# Nanobody edits against a Micromonosporaceae acyl carrier protein

Target, an acyl carrier protein from Micromonosporaceae (possibly one domain of it): MTHDDDLLAIVRSAVAEVADGHPVTDDTPLIAERVVDSLSLLSLVARLEQRLPVRIGDSDVLPGNFASIRAIHRFLRDKISHAV

Starting nanobody, numbered sequentially like the target: QVQLVESGGGSVQAGGSLRLSCAASGNTSSIKVFGWFRQAPGKEREGVAALIPVLSETYYADSVKGRFTVSLDNAKNTVYLQMNSLKPEDTALYYCAAIVNVTGRGWGDEGAYNYWGQGTQVTVSA

This is the structural model for those sequences.
């Protein structure tokens, strides 16, 4: 089992928790389709930080980093690689 | 809120093996990273290995890759360091450490770690 599978599963779960029942795929445009707004984005960040050895600062909260589950996964993989 | 207790240190001849244990207690669910560090006399403490429990990811210093293995027994909240093919230069006081409050510093940076064990001595004779 690859490390990406476990991280991706955590991202999927965290997004599902804030998506309020909306079905999402890894490529669903979370912001453009309003699955995630300003308040739910803060909740999503908190959930990710609670489970992962990452710190997501204000400068990291960019539309490109949170555009989709796949984008969040890529952003977190890079963050973990440089921080841990 | 987290306590770490190392055990398993001792003396071995070069080429031998030892397994260190680190029993964690307290608020262990908050632990994001386990780390092993070592300090030889007169030297700075250095990172040896780390494990991210939620991802089962492991990291190693170049000097120990292929010889040391870190693992976690979740049921016992105990992290292990299996040390094979030991060399005299592995002689050091070995510490278990844990990150609870992530700061973004690297796994080998002792400043990243919030909790520390007392250390267990490993001595490798030629």
């Amino acid at each position: 089992m690859t490390h990406d599978d476990d991280l991706l599963a955590i991202v999927r779960s965290a997004v599902a928790e804030v998506a309020d029942g909306h079905p999402v795929t890894d490529d669903t445009p979370l912001i453009a389709e309003r699955v995630v707004d300003s308040l739910s984005l803060l909740s999503l960040v908190a959930r990710l930080e609670q489970r992962l050895p990452v710190r997501i600062g204000d400068s990291d909260v960019l539309p490109g980093n949170f555009a989709s589950i796949r984008a969040i996964h890529r952003f977190l993989r890079d963050k973990i690689s440089h921080a841990v | 809120q987290v306590q770490l207790v190392e055990s398993g240190g001792g003396s071995v001849q070069a080429g031998g093996s030892l397994r260190l244990s680190c029993a964690a207690s307290g608020n262990t669910s908050s632990i994001k990273v386990f780390g092993w560090f070592r300090q030889a006399p007169g030297k700075e403490r250095e990172g040896v290995a780390a494990l991210i429990p939620v991802l089962s990811e492991t990291y190693y210093a170049d000097s120990v890759k292929g010889r040391f293995t870190v693992s976690l027994d979740n049921a016992k909240n105990t992290v292990y360091l299996q040390m094979n093919s030991l060399k005299p230069e592995d002689t050091a006081l070995y510490y278990c450490a844990a990150i609870v409050n992530v700061t973004g510093r690297g796994w080998g940076d002792e400043g990243a770690y919030n909790y520390w064990g007392q250390g267990t001595q490993v001595t490798v004779s030629a």

All structures and binding effects described here were computed, not measured, and remain predictions however plausible.

## Step 1: E57L and W107F

Upon E57L and W107F, the complex was predicted to form far more readily. In CDR2, Leu57 still lay against target His3 but lost the glutamate's hydrogen bond to it and salt bridge to target Arg77. In CDR3, Trp107 had rested on target Val84, whereas Phe107 packed against target Pro53 and Ala83 and made a backbone-to-backbone hydrogen bond with Ala83. The smaller ring may have seated the loop better. This variant became the parent sequence.

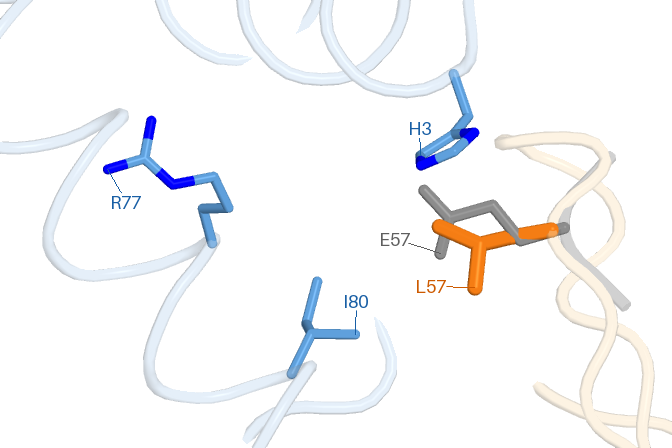
E57L near target His3, Arg77 and Ile80, with the old side chain gray, the new one orange and target residues blue. Only one of the repeated predictions is pictured each time, with dashes for its possible hydrogen bonds; only those that persist from model to model count as bonds in the text.

## Step 2: K32F and I52F

K32F with I52F gave what was predicted to be a far worse binder. Lys32 in CDR1 had lain along target Gln50, Arg51 and Pro53, and Ile52 in CDR2 had also touched Pro53. The variant could not be placed reliably, perhaps because two rigid rings crowded the proline. Both edits were dropped.

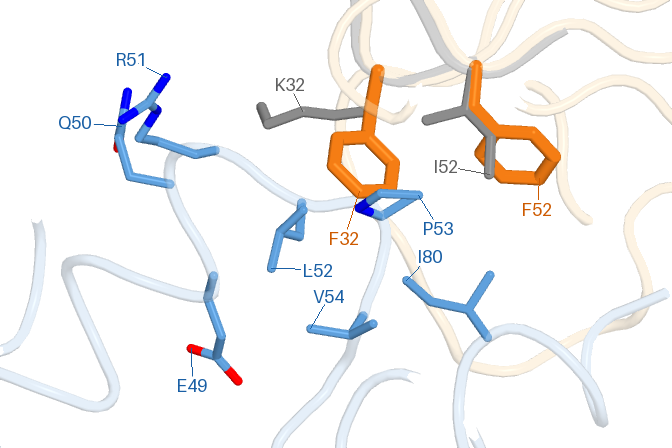
K32F and I52F, overlaid on the parent's pose, near target Gln50, Arg51 and Pro53.

## Step 3: V54S and L57N

Owing to V54S and L57N, the modelled complex weakened. Binder Val54 in CDR2 had packed against helical target Ile10, while serine instead hydrogen-bonded to the backbone of target Arg51. Asn57 added a hydrogen bond to target His3, and Phe107 reached target Val84. These gains apparently did not repay the lost hydrophobic contact, and the parent sequence stayed.

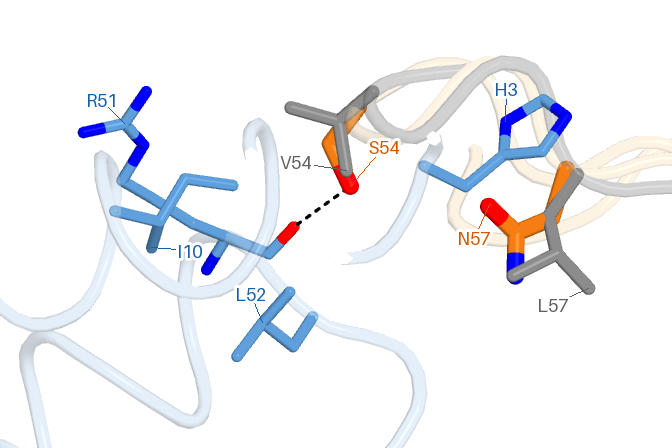
V54S and L57N near target His3, Ile10 and Arg51.

## Step 4: L55K and L57H

With L55K and L57H, the complex was predicted to form far less readily. Leu55 in CDR2 had nestled against target Asp6, Leu7 and Leu52, and Leu57 against target His3. No dependable binding mode emerged. Placing a charge beside two target leucines was probably costly, although the histidine may have contributed. Neither edit was kept.

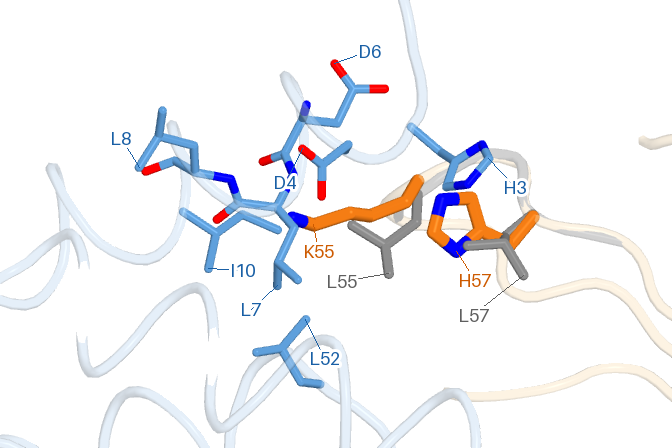
L55K and L57H, overlaid on the parent's pose, near target His3, Asp6, Leu7 and Leu52.

## Step 5: K32Y and L55Y

K32Y with L55Y yielded a much poorer predicted binder and was discarded. The variant's position was uncertain, so neither tyrosine could be shown to replace the contacts of Lys32 around target Arg51 or of Leu55 around target Leu7. Broad rings may have fitted poorly where aliphatic chains had lain.

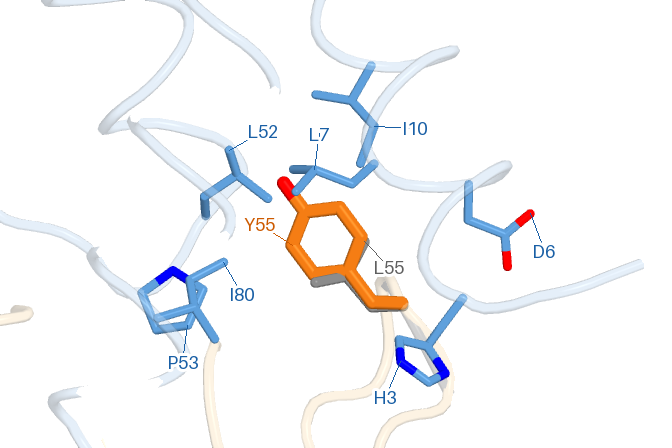
L55Y, overlaid on the parent's pose, near target Asp6, Leu7 and Leu52.

## Step 6: K32D and I52T

Owing to K32D and I52T, the complex was expected to weaken greatly. Both original residues had packed against target Pro53, and their shorter, more polar replacements gave no reliable pose. Aspartate might seem to suit target Arg51, but the lysine had probably contributed through its long hydrocarbon stem. The parent sequence was retained.

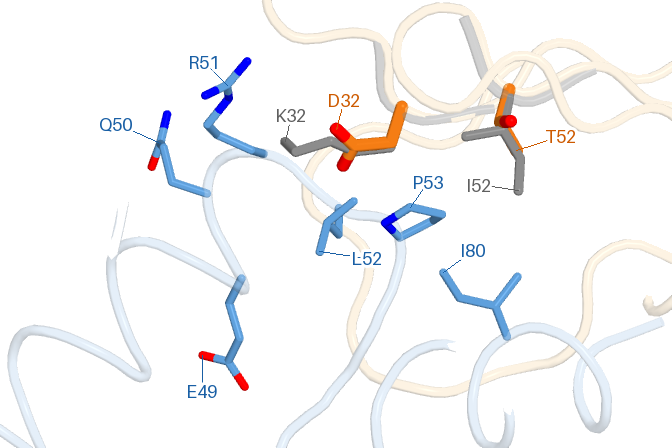
K32D and I52T, overlaid on the parent's pose, near target Arg51 and Pro53.

## Step 7: L55I and V102L

Upon L55I and V102L, the modelled complex formed far less readily. Ile55 still met target Asp6 and Leu7 but lost target Leu52. In CDR3, Leu102 touched target Pro53 and Val54, just as valine had. Both edits preserved hydrophobicity, so shape probably mattered, although one lost contact hardly explained so large a decline. The pair was set aside.

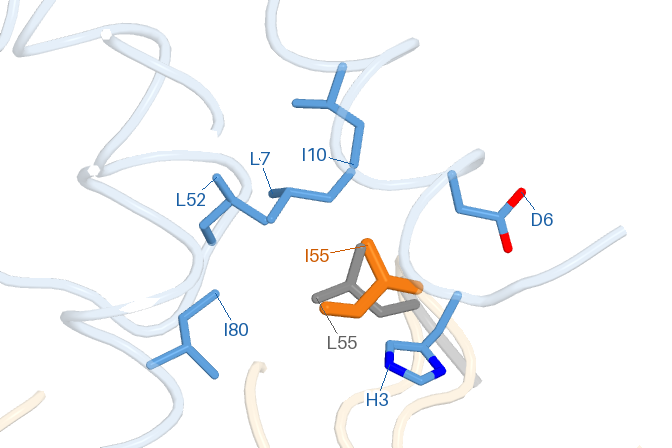
L55I near target Asp6, Leu7 and Leu52.

## Step 8: I52T and L55R

I52T with L55R was computed to make a far worse binder and was not kept. The parent's hydrophobic contacts, Ile52 with target Pro53 and Leu55 with target Leu7 and Leu52, gave way to an unresolved arrangement. Any attraction between arginine and target Asp6 seemed insufficient to compensate.

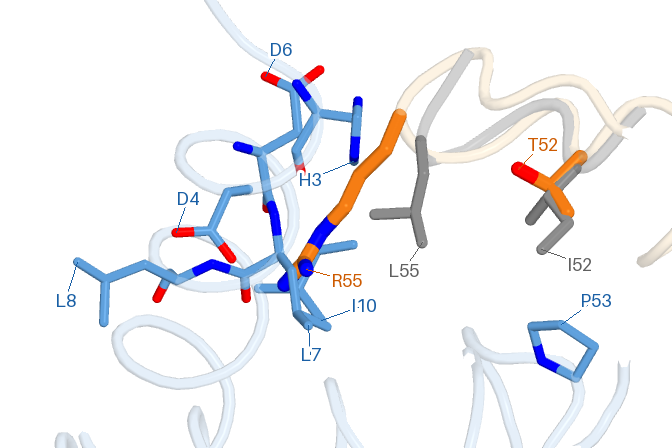
L55R and I52T, overlaid on the parent's pose, near target Asp6, Leu7 and Pro53.

## Step 9: L57R and G106Y

After L57R and G106Y, the complex was predicted to hold about as well as before. Arg57 kept the packing against target His3, adding a hydrogen bond to its backbone and a salt bridge to target Asp4. Gly106 in CDR3 had only grazed target Ala83, whereas Tyr106 packed against target Pro53, Ala83 and Val84 and hydrogen-bonded to the backbones of Pro53 and Ala83. Phe107 also reached Val84. The contacts did not explain the lack of gain, and the parent sequence stood.

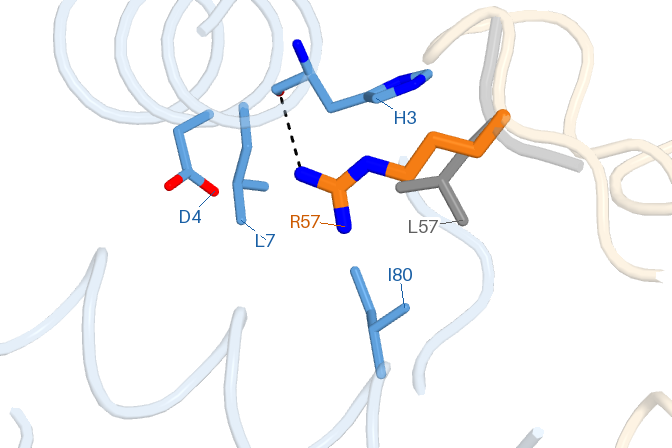
L57R near target His3, Asp4 and Leu7.

## Step 10: L55Q and V102I

Upon L55Q and V102I, the complex was expected to form much less readily. Leu55 had covered target Leu7 and Leu52, and Val102 had rested on target Pro53 and Val54, but the variant had no trustworthy placement. A polar amide probably suited the leucine patch poorly, though the larger residue at 102 could not be excluded as a cause. Both edits were abandoned.

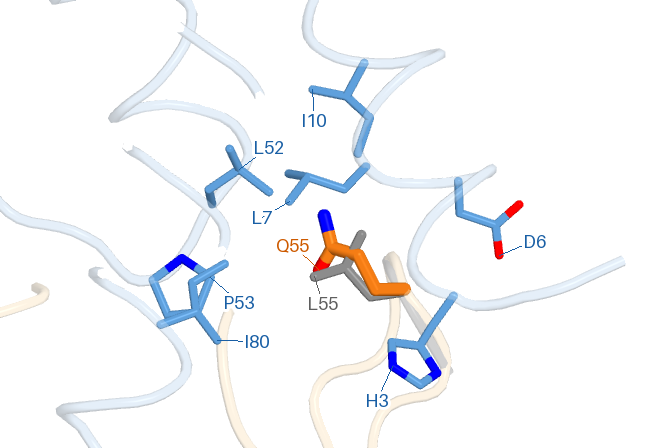
L55Q, overlaid on the parent's pose, near target Asp6, Leu7 and Leu52.

## Step 11: Y59N and F107N

Y59N with F107N produced a far weaker predicted binder and was rejected. Tyr59 in CDR2 had leaned on target Val84, and Phe107 on target Pro53 and Ala83. With two small amides, the interface could not be modelled confidently, suggesting that this nonpolar surface needed broader cover.

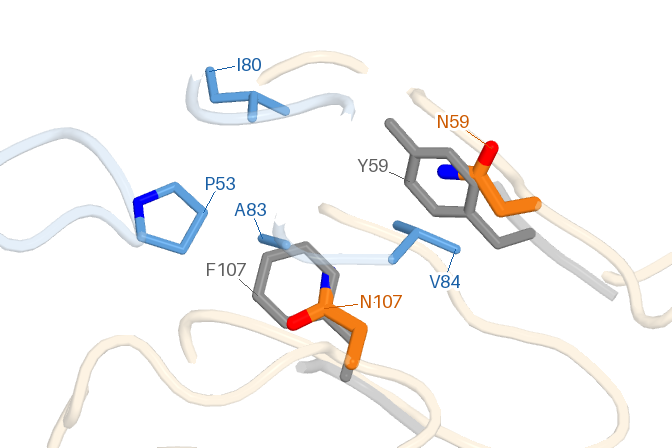
F107N and Y59N near target Pro53, Ala83 and Val84.

## Step 12: Y59S and F107M

Owing to Y59S and F107M, the modelled complex weakened sharply. Ser59 still touched target Val84. Met107 kept the backbone hydrogen bond and packing with target Ala83 and reached Val84, but left target Pro53. Aromatic rings pack well against proline, so that loss may have mattered, as may the smaller surface at 59. The parent sequence was unchanged.

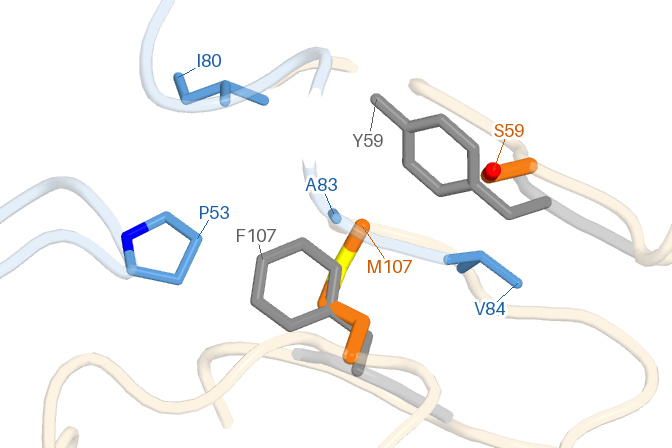
F107M and Y59S near target Pro53, Ala83 and Val84.

## Step 13: L55V and V102A

With L55V and V102A, the complex was predicted to form less readily. Val55 retained target Asp6 and Leu7 and used its backbone to hydrogen-bond to target His3. Like isoleucine earlier, it missed target Leu52, which binder Lys32 now touched. Ala102 still met target Pro53 and Val54. The smaller side chains presumably filled the interface less well, and neither was kept.

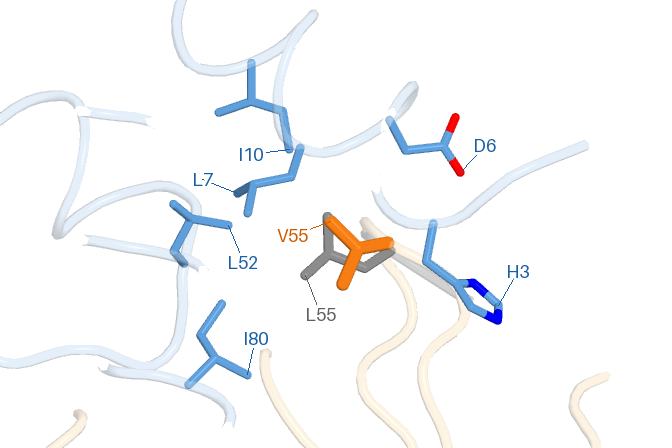
L55V near target His3, Asp6, Leu7 and Leu52.

## Step 14: K32N and Y59W

K32N with Y59W was predicted to be a much worse binder, and no convincing pose was found. Asparagine may have been too short to follow lysine along target Gln50, Arg51 and Pro53, or tryptophan too bulky for tyrosine's place on target Val84. The pair was dropped.

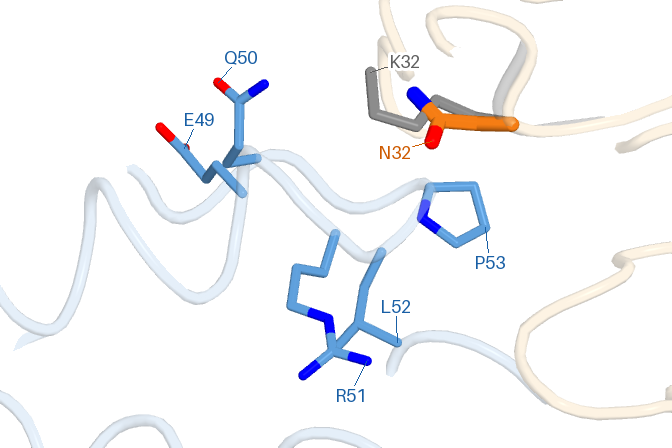
K32N, overlaid on the parent's pose, near target Gln50, Arg51 and Pro53.

## Step 15: K32R and T103S

Owing to K32R and T103S, the complex weakened in the prediction. Arg32 hydrogen-bonded to the backbone of target Gln50 but lost lysine's packing against Gln50, Arg51 and Pro53. In CDR3, Thr103 had only brushed target Arg55, and serine made no consistent contact. Positive charge alone thus seemed insufficient at 32. The parent sequence remained.

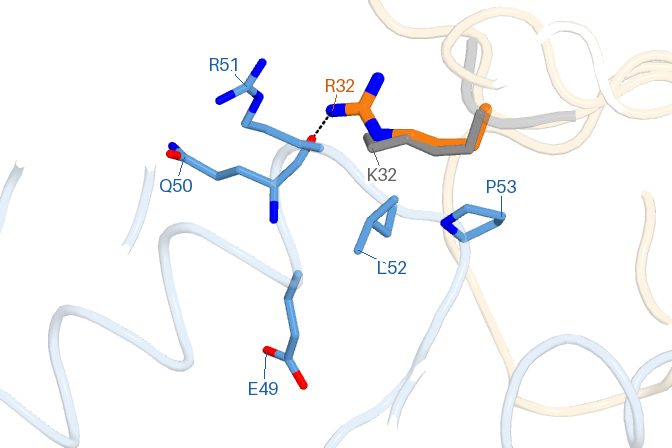
K32R near target Gln50, Arg51 and Pro53.

## Step 16: Y59N and F107D

Upon Y59N and F107D, the modelled complex formed far less readily. The rings that had covered target Pro53, Ala83 and Val84 were gone, and the binding mode was indeterminate. Aspartate probably suited this nonpolar surface no better than asparagine had, although both variants shared Y59N. Neither edit was carried forward.

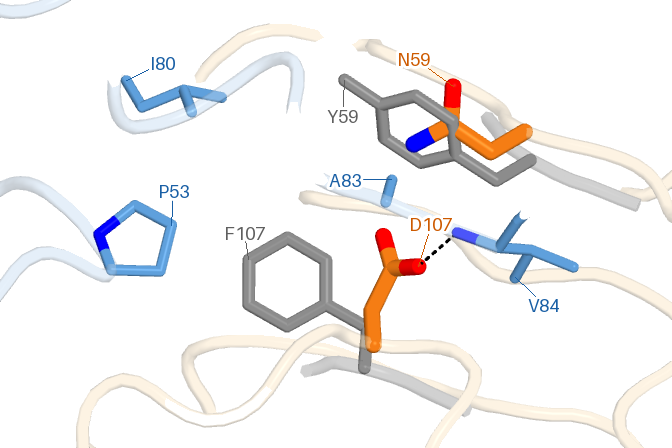
F107D and Y59N near target Pro53, Ala83 and Val84.

## Step 17: I52R and L57W

I52R with L57W gave a far poorer binder in the prediction and was discarded. Ile52 had packed against target Pro53 and Leu57 against target His3, but the variant could not be positioned with confidence. Because position 57 had accepted a large residue in step 9, the long, charged side chain at 52 was the likelier cause.

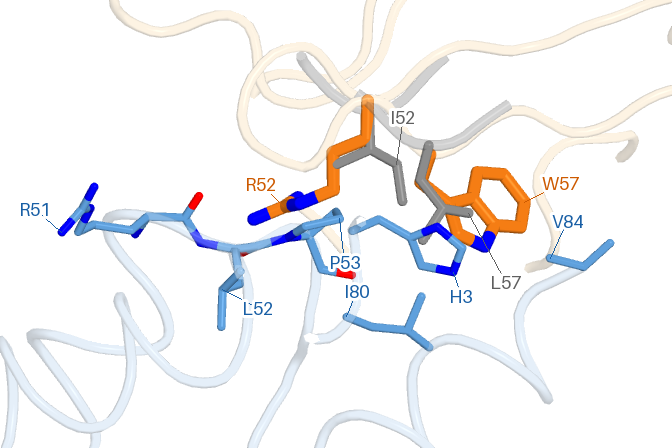
I52R and L57W, overlaid on the parent's pose, near target His3 and Pro53.

## Step 18: L57E and T103S

Owing to L57E and T103S, the complex was predicted to strengthen greatly. Glu57 gave up leucine's contact with target His3 and restored the starting salt bridge to helical target Arg77. Ser103, like threonine, only skimmed target Arg55, while Phe107 gained target Val84. The charge pair was the more plausible source of the gain, though it was not tested alone. Both edits were kept.

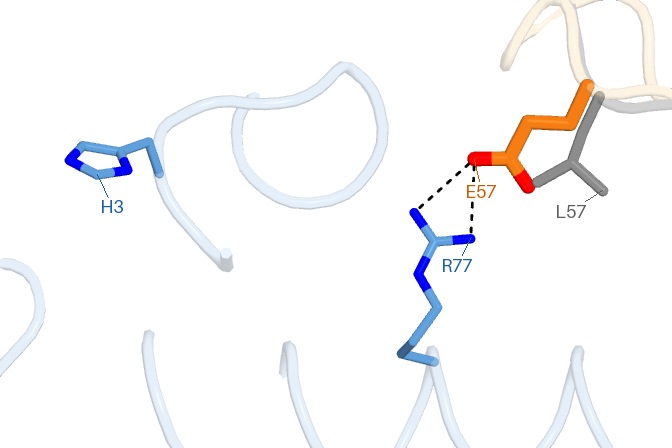
L57E near target His3 and Arg77.

## The resulting design

The best design came from step 18: QVQLVESGGGSVQAGGSLRLSCAASGNTSSIKVFGWFRQAPGKEREGVAALIPVLSETYYADSVKGRFTVSLDNAKNTVYLQMNSLKPEDTALYYCAAIVNVSGRGFGDEGAYNYWGQGTQVTVSA

It had a confidently modelled interface and was predicted to bind far better than the start, from which it differed only by T103S and W107F. The return of Glu57 suggested that the gain in step 1 had come from W107F.

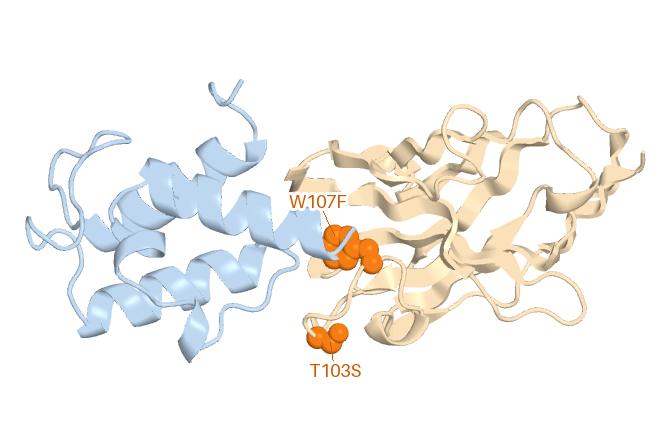
The whole final complex, with the target pale blue, the binder pale orange and side chains that differ from the start as orange spheres.

## What the predictions favored

The predictions favored close nonpolar packing around the target's Pro53 loop, supplied by binder Val33, Ile52, Val102 and the stem of Lys32. They favored phenylalanine at 107, covering target Pro53, Ala83 and Val84 with a backbone hydrogen bond to Ala83, and tyrosine at 59 beside Val84. On the helix bearing target Leu7 and Ile10, they favored binder Val54 and Leu55, the latter also reaching target Leu52. Position 57 accepted varied chemistry, but the best design paired glutamate there with target Arg77.

Every variant that replaced binder Lys32, Ile52, Leu55, Tyr59 or Val102 was predicted to bind worse, even with conservative substitutions, although paired edits left individual blame uncertain. The predictions argued against new charges or rings at 52 and 55, small polar residues at 59 and 107, and trading nonpolar packing for extra hydrogen bonds.